The target is a DNA methylase from Corynebacterium, possibly a single domain of it: MLFDATVIPRKPHQVMPGVVHLPAFFTSDEQREIIEQARELARSVADTPVAMRQPRVGKGQMDAWMLSLGWFWATNPYRMLQEVDGYQVPPVPENFQRIAGEVMDRAREIDPRVGETPRVETALVNFYPPGKGMGMHVDAEEESENAVVSLSFGQDCVFRIEGHDILLMSGDALVFGGPARRARHGVLGAKKGTSALLEGRLNITMRQMEK

The starting design is a 75-residue minibinder: MTERERAIYESAARFIEELEEHQGPEAAEEFAEEIADLSPGDINMALQMKDFGDPTMSPEQKEEYYDEIDEERLQ

In silico complex, binder last:
Amino acid sequence: MLFDATVIPRKPHQVMPGVVHLPAFFTSDEQREIIEQARELARSVADTPVAMRQPRVGKGQMDAWMLSLGWFWATNPYRMLQEVDGYQVPPVPENFQRIAGEVMDRAREIDPRVGETPRVETALVNFYPPGKGMGMHVDAEEESENAVVSLSFGQDCVFRIEGHDILLMSGDALVFGGPARRARHGVLGAKKGTSALLEGRLNITMRQMEK
Amino acid sequence: MTERERAIYESAARFIEELEEHQGPEAAEEFAEEIADLSPGDINMALQMKDFGDPTMSPEQKEEYYDEIDEERLQ
């Protein structure tokens, strides 16, 4: 239990070179608005080939429900698509670029190594049921080396990036870029009873695809 | 092989090493076989499908980890 909530204060800080945590970046009203926006996006493509889904690979299935915006993150085999079976991938909402800019402006004040604001060409909206997380991996699907902007809503989780554990709570933003752009990371499952906004955790990652 | 593909293979190799260290060579070999014919992107998705701490934490250790967080919040 290294670097728990009693050791690291909940204020904007550099976790490691290129990684910045911005606790409580969003107000409660903004959190509700973004959660509802995500729900509307998911409903808009329900029962289509581009619907929110739990991807499968081999015998495995993702615990998280994933909605792809801008580019669709297909599996078996992995490929990035702008259209699936004649259905257009829902576009990234215009406000995501503004949010990425605001988050990156704040992050660069703490660690300029996070780099340039990404053009938000794709976003993943991931819903984690209570107790569900994601194993250690790298974000390597994008040619761009520009930062990933990650927004967390709903239940608490522990985010691990390399050897650092970060408590993420509803309304937090996290950025990893520069020397940390390809850092291994994962998420310990969403903690039951920690949110009145959502039974589970909603995560939105905003990414640049092309250089 | 691109640098992005290399990063994925290195992440998988680290996961396999962690499995071998904490769960033994049979667990490591089983995962290596699971991903042997997958594209790099599908390997990366397979890694995401594993539990946080899968190679390094037992179910009891995961439960203890959650309990420690709860106690700290109550203080």
């Amino acid at each position: 239990m290294l670097f728990d909530a009693t050791v690291i204060p909940r204020k904007p800080h550099q976790v490691m070179p290129g990684v910045v945590h911005l606790p409580a970046f969003f107000t409660s009203d903004e959190q509700r608005e973004i959660i509802e926006q995500a729900r509307e996006l998911a409903r808009s493509v329900a029962d289509t080939p581009v619907a929110m889904r739990q991807p499968r690979v081999g015998k495995g299935q993702m615990d998280a429900w994933m909605l792809s915006l801008g580019w669709f993150w297909a599996t078996n085999p992995y490929r990035m698509l702008q259209e699936v079976d004649g259905y257009q991938v829902p576009p990234v909402p215009e406000n995501f670029q503004r949010i990425a800019g605001e988050v990156m402006d704040r992050a660069r004040e703490i660690d300029p190594r996070v780099g340039e604001t990404p053009r938000v060409e794709t976003a993943l909206v991931n819903f984690y049921p209570p107790g569900k997380g994601m194993g250690m991996h790298v974000d390597a699907e994008e040619e761009s080396e520009n930062a990933v902007v990650s927004l967390s809503f709903g239940q608490d989780c522990v985010f691990r990036i390399e050897g650092h554990d970060i408590l993420l709570m509803s309304g937090d933003a996290l950025v990893f870029g520069g020397p940390a752009r390809r850092a291994r990371h994962g998420v310990l499952g969403a903690k039951k009873g920690t949110s009145a906004l959502l039974e589970g955790r909603l995560n939105i990652t905003m990414r640049q695809m092309e250089k | 092989m691109t640098e992005r593909e290399r990063a994925i293979y290195e992440s998988a190799a680290r996961f396999i090493e962690e499995l071998e260290e904490h769960q033994g060579p049979e667990a490591a070999e089983e995962f290596a076989e699971e991903i042997a014919d997958l594209s790099p992107g599908d390997i990366n998705m397979a890694l995401q499908m594993k539990d946080f701490g899968d190679p390094t934490m037992s179910p009891e250790q995961k439960e203890e980890y959650y309990d420690e967080i709860d106690e700290e919040r109550l203080q």

The site consists mostly of target loops. The binder's first helix lies against target Ala140 and Arg184, its third helix meets target Val57, Met62 and Tyr78, and the following loop and fourth helix reach target Leu188 and Lys191. All structures here, and all judgments of how a substitution affects binding, are computed rather than measured. Each variant is built on and compared with the incumbent, the best design so far.

The first variant is A7I/E18K, in the first helix, where Ala7 grazes target Val138 and Glu18 forms a salt bridge with target Arg184. I'd call the pair neutral for predicted binding. Ile7 rests against target Val138 and Arg182, while Lys18 finds no lasting partner. Added packing may offset the lost bridge, or neither may matter much. The starting design stays.

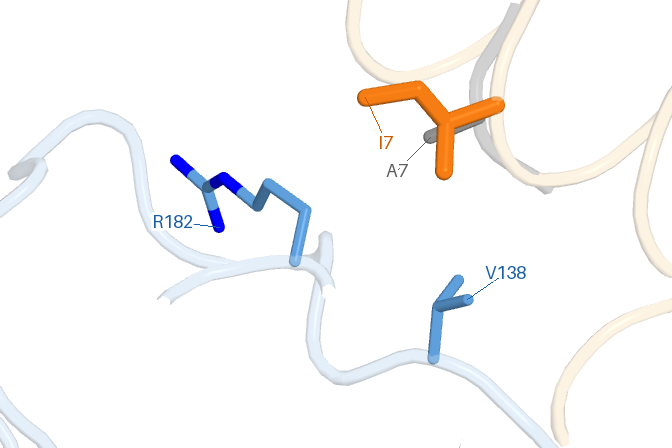
A7I beside target Val138 and Arg182, with the old side chain gray, the new one orange and target residues blue. These views use one predicted model apiece and draw its polar contacts as dashes; the text goes by what most predictions agree on, which may be fewer bonds.

Q48Y/D51K changes third-helix Gln48, which contacts target Met62, Met134 and His137 and shares a backbone hydrogen bond with target Gly135, and loop residue Asp51, which only brushes that glycine. The pair is predicted to be strongly unfavorable and is set aside. Tyr48 keeps the old contacts and adds a hydrogen bond to target Asp139, and Lys51 pairs with target Asp63. Binder Met45 loses target Met62, and binder Tyr65 its bond to target Asp165, but the contacts do not readily explain so large a drop.

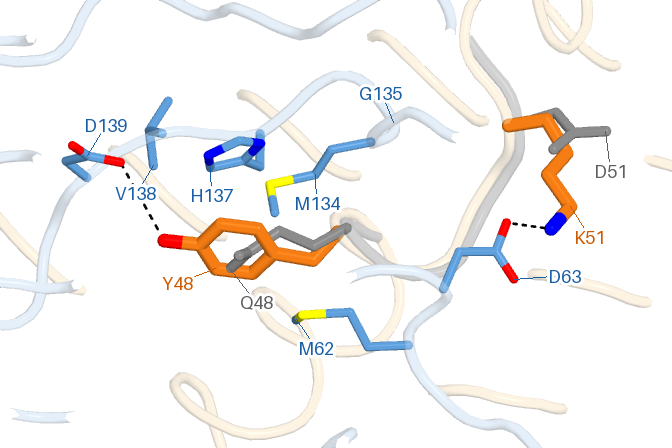
Q48Y/D51K among target Met62, Asp63, Met134, His137 and Asp139.

R73Y replaces a fourth-helix arginine that forms a salt bridge with target Asp156. With it in place, the binder is expected to hold the target about as before, so the incumbent stands. Tyr73 only skims target Asp165, Ile166 and Leu167, which suggests the bridge contributes little.

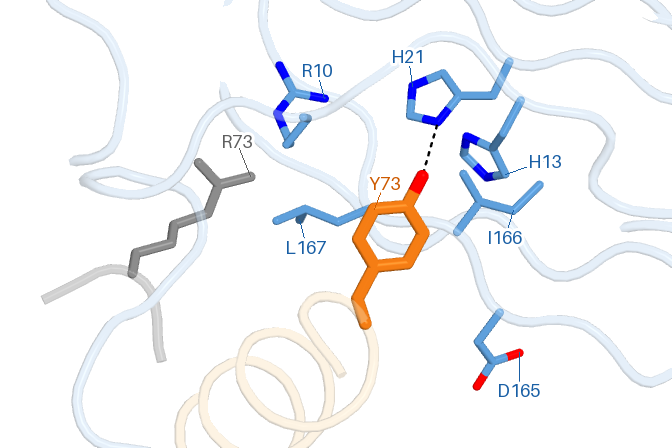
R73Y near target Asp165, Ile166 and Leu167, with the old binder laid onto the new pose.

D42F/M49W alters the third helix. Asp42 lies against target Val57, Pro77 and Tyr78 and hydrogen-bonds to the backbone of target Asn76 and Tyr78, while Met49 lines the target loop from Arg56 to Met62. If we introduce both, the prediction is far looser binding, and neither is kept. The variant cannot be placed reliably on the target. The rings may be too bulky, but their effects cannot be separated.

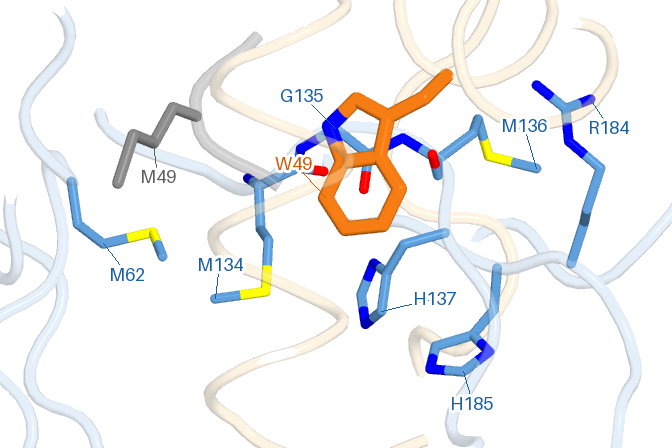
M49W laid onto the earlier design's pose, near target Met62, Met134 and His137.

Next is D70Y, at a fourth-helix aspartate that pairs with target Lys191. The computed verdict is a large gain, and this variant becomes the incumbent. Tyr70 lies against target Leu167 and Lys191 and hydrogen-bonds to target Asp156. Binder Glu63 takes over the salt bridge, and binder Phe52 gains a backbone bond to target Met134. The likely benefit is that tyrosine adds packing and a polar anchor while the lysine still has an acidic partner.

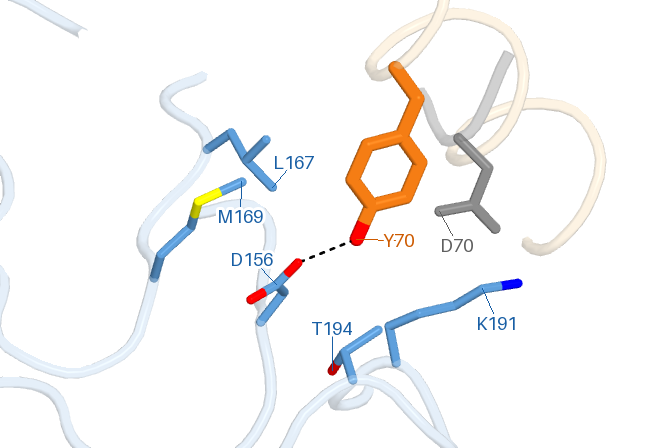
D70Y beside target Asp156, Leu167 and Lys191, with the old binder laid onto the new pose.

N44E changes a third-helix asparagine that hydrogen-bonds to the backbone of target Val138. I'd call it a loser for predicted binding, so Asn44 stays. Glu44 still bonds to that backbone and adds contact with target His137 and Val138. The contacts show no obvious fault, though partly burying a charge could cost more than the packing returns.

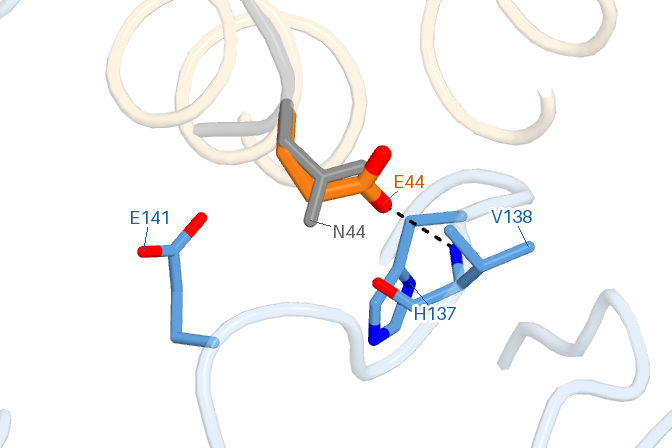
N44E beside target His137, Val138 and Glu141.

F52I replaces a loop phenylalanine nestled among target Met136, Val158, Arg160 and Gly186 to Leu188, its backbone bonded to target Met134. The substitution is modelled as neutral and is not carried forward. Ile52 keeps most of the packing but loses the backbone bond and target Val158, which binder Tyr65 picks up. A hydrophobic side chain seems sufficient here, even without a ring.

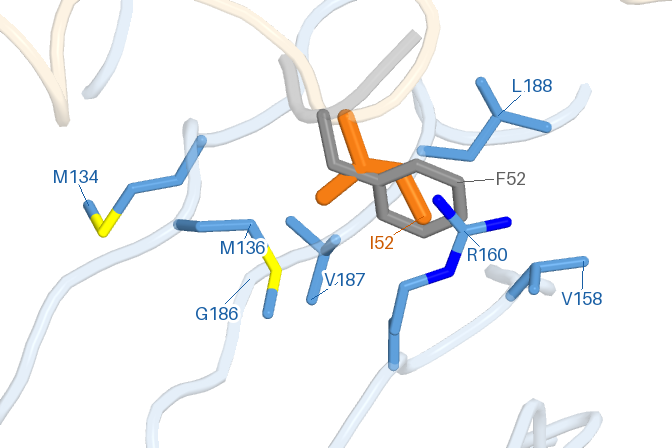
F52I among target Met136, Val158, Arg160, Val187 and Leu188.

R4V/L47P spans two helices. Arg4, in the first, bonds to the backbone of target Ala140 and contacts target Glu142, Glu143 and Arg182. Leu47, in the third, lightly touches target Gly135 to His137. Once both are changed, the binder is predicted to bind far more loosely, and the pair is dropped. Val4 reaches only target Ala140, Pro47 makes little contact, and the binder shifts, with its Asp42 and Met49 leaving target Val57. Proline may distort the helix, though the shorter side chain at position 4 could also contribute.

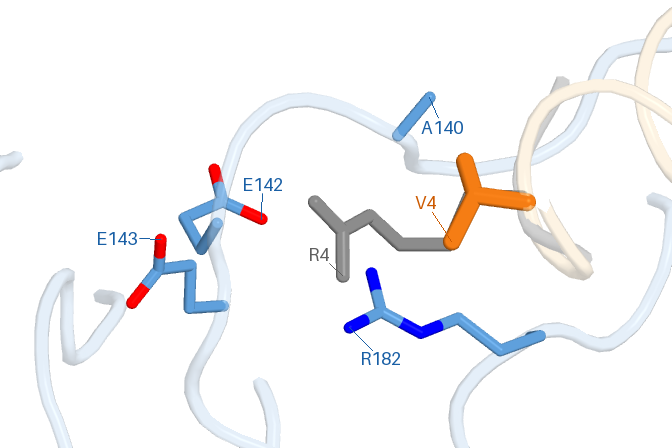
R4V beside target Ala140, Glu142, Glu143 and Arg182.

D51V returns to the binder's loop. In the current incumbent, Asp51 sits against target Gly133, Leu188 and Gly189 and hydrogen-bonds to the backbone of the last. If we introduce valine, we see looser predicted binding, so Asp51 remains. Val51 merely grazes target Asp63, and binder Lys50 and Phe52 lose their backbone bonds to target Met134. The aspartate probably helps hold this loop in register.

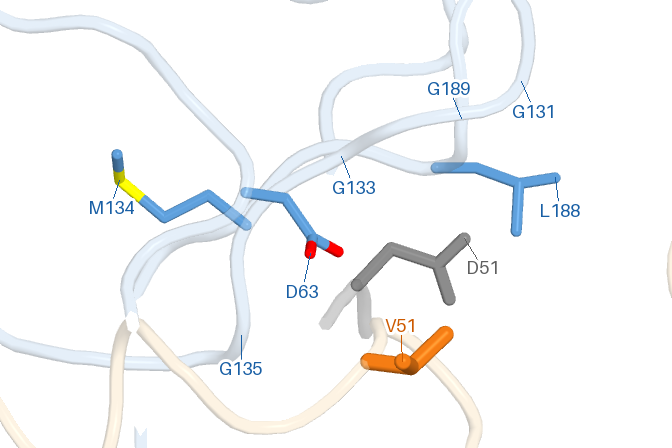
D51V with target Asp63, Gly133, Met134, Leu188 and Gly189.

R4L/D51S replaces both the arginine bonded to target Ala140 and the aspartate bonded to target Gly189. The computed verdict is a loss, and the incumbent holds. Leu4 touches target Ala140 and Arg182 without a hydrogen bond, Ser51 hardly reaches target Gly135, and the backbone bonds to target Met134 again disappear. The resemblance to D51V points toward position 51, but does not clear Leu4.

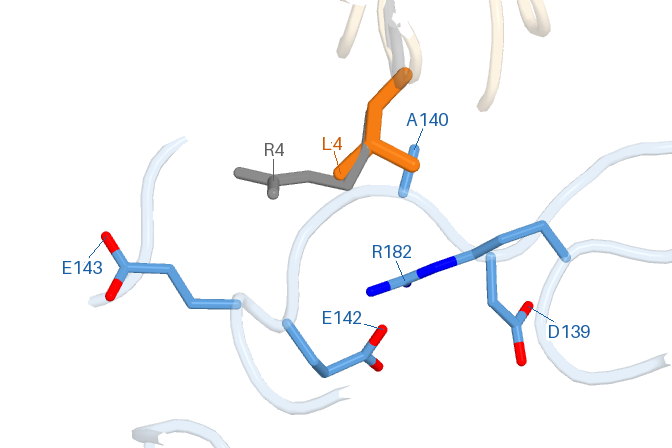
R4L near target Ala140, Glu142, Glu143 and Arg182.

D42Y changes only the third-helix aspartate that bonds to the backbone of target Asn76 and Tyr78. I'd count it a loser for modelled binding, and it is left behind. Tyr42 contacts target Val57 and bonds to the backbone of target Thr75 and Tyr78, giving up target Asn76 and Pro77. Binder Asp51 also loses some packing. A compact aspartate may fit this target loop better than a ring, which would agree with D42F/M49W.

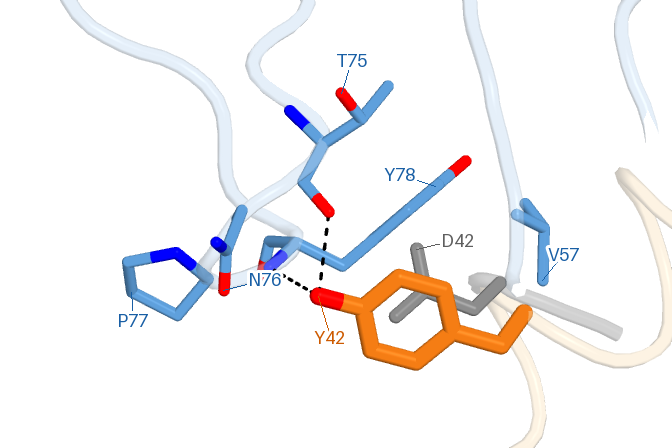
D42Y against target Val57 and Thr75 to Tyr78.

Q48E puts an acid in place of the glutamine lying among target Met62, Met134 and His137. It is neutral for predicted binding, and Gln48 is retained. Glu48 keeps target Met134 and His137 but loses target Met62 and the backbone bond to target Gly135, which binder Lys50 now supplies. Similar size and this exchange of partners may explain the tolerance.

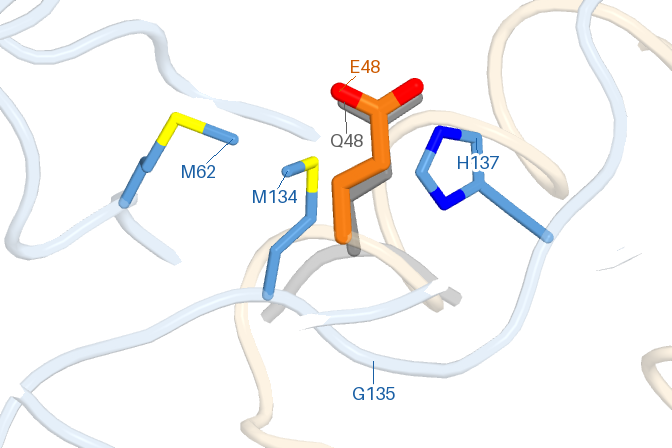
Q48E among target Met62, Met134, Gly135 and His137.

Y70F removes the hydroxyl from the binder tyrosine that hydrogen-bonds to target Asp156. With this substitution made, the binder is expected to bind more loosely, so Tyr70 stays. Phe70 still touches target Asp156, Leu167 and Lys191, but its hydrogen bond is gone, and binder Asp51 loses packing too. The hydroxyl therefore appears to supply part of tyrosine's advantage.

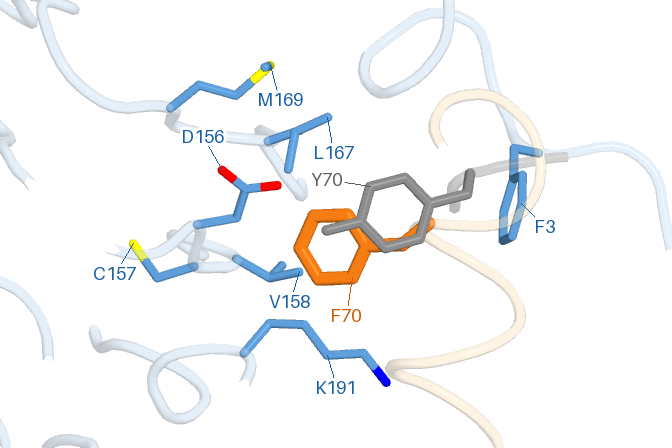
Y70F beside target Asp156, Leu167 and Lys191.

G41L/M49F alters the third helix, where Gly41 scarcely meets target Tyr78 and Met49 contacts target Val57 and Gly60 to Met62. If we introduce the pair, the prediction is tighter binding, and it becomes the incumbent. Leu41 reaches target Tyr78, Ala140 and Glu141. Phe49 keeps methionine's partners and adds target Arg56 and a backbone bond to target Asp63, while binder Arg4 gains a salt bridge with target Glu143. Fuller packing is the likely cause, though neither substitution can be credited alone.

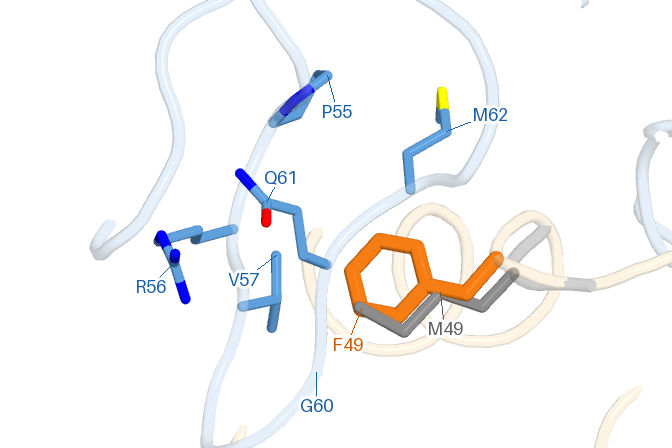
M49F against target Arg56, Val57, Gly60, Gln61 and Met62.

F15Y adds a hydroxyl to a first-helix phenylalanine at the fringe of target Arg184. The computed verdict is neutral, and Phe15 stays. Tyr15 makes no persistent target contact, so the hydroxyl probably has little to offer the interface.

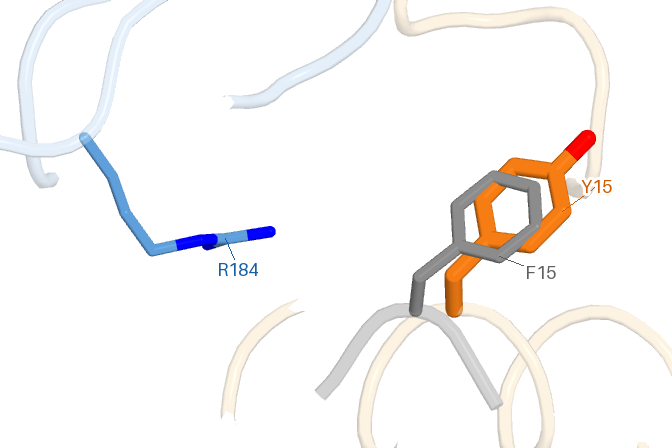
F15Y near target Arg184.

The best design overall carries G41L/M49F/D70Y. Its interface is confidently modelled, and it is predicted to bind far better than the start: MTERERAIYESAARFIEELEEHQGPEAAEEFAEEIADLSPLDINMALQFKDFGDPTMSPEQKEEYYDEIYEERLQ

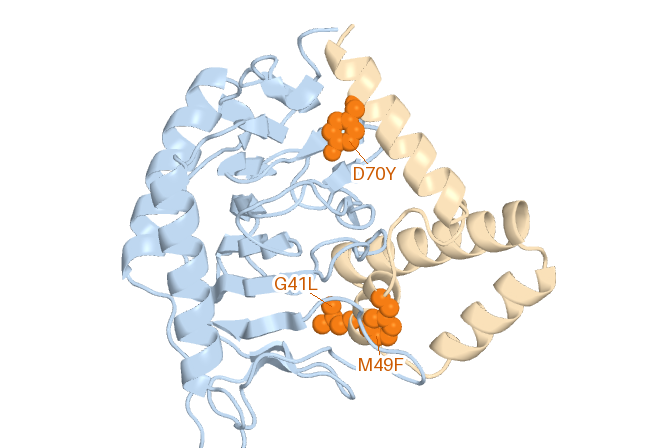
The final complex, with the target pale blue, the binder pale orange and the side chains that differ from the start as orange spheres.

Against this target, the predictions most clearly favor tyrosine at binder position 70, with its ring against target Leu167 and Lys191 and its hydroxyl available to target Asp156. They also favor Leu41 and Phe49 together, giving the third helix hydrophobic bulk against the target loops around Tyr78 and Val57. Alongside that packing, they prefer short polar side chains that bond to the target's backbone: binder Asp42, Asn44 and Asp51. Binder Arg4 is worth keeping, although it is only ever changed together with another residue.

Binder position 52 accepts either phenylalanine or isoleucine, position 48 tolerates glutamate, and the substitutions tried at 7, 15, 18 and 73 make little predicted difference. The predictions argue against a ring at 42, glutamate at 44, replacing the aspartate at 51 and removing the hydroxyl at 70. Less certainly, they also argue against proline within the third helix.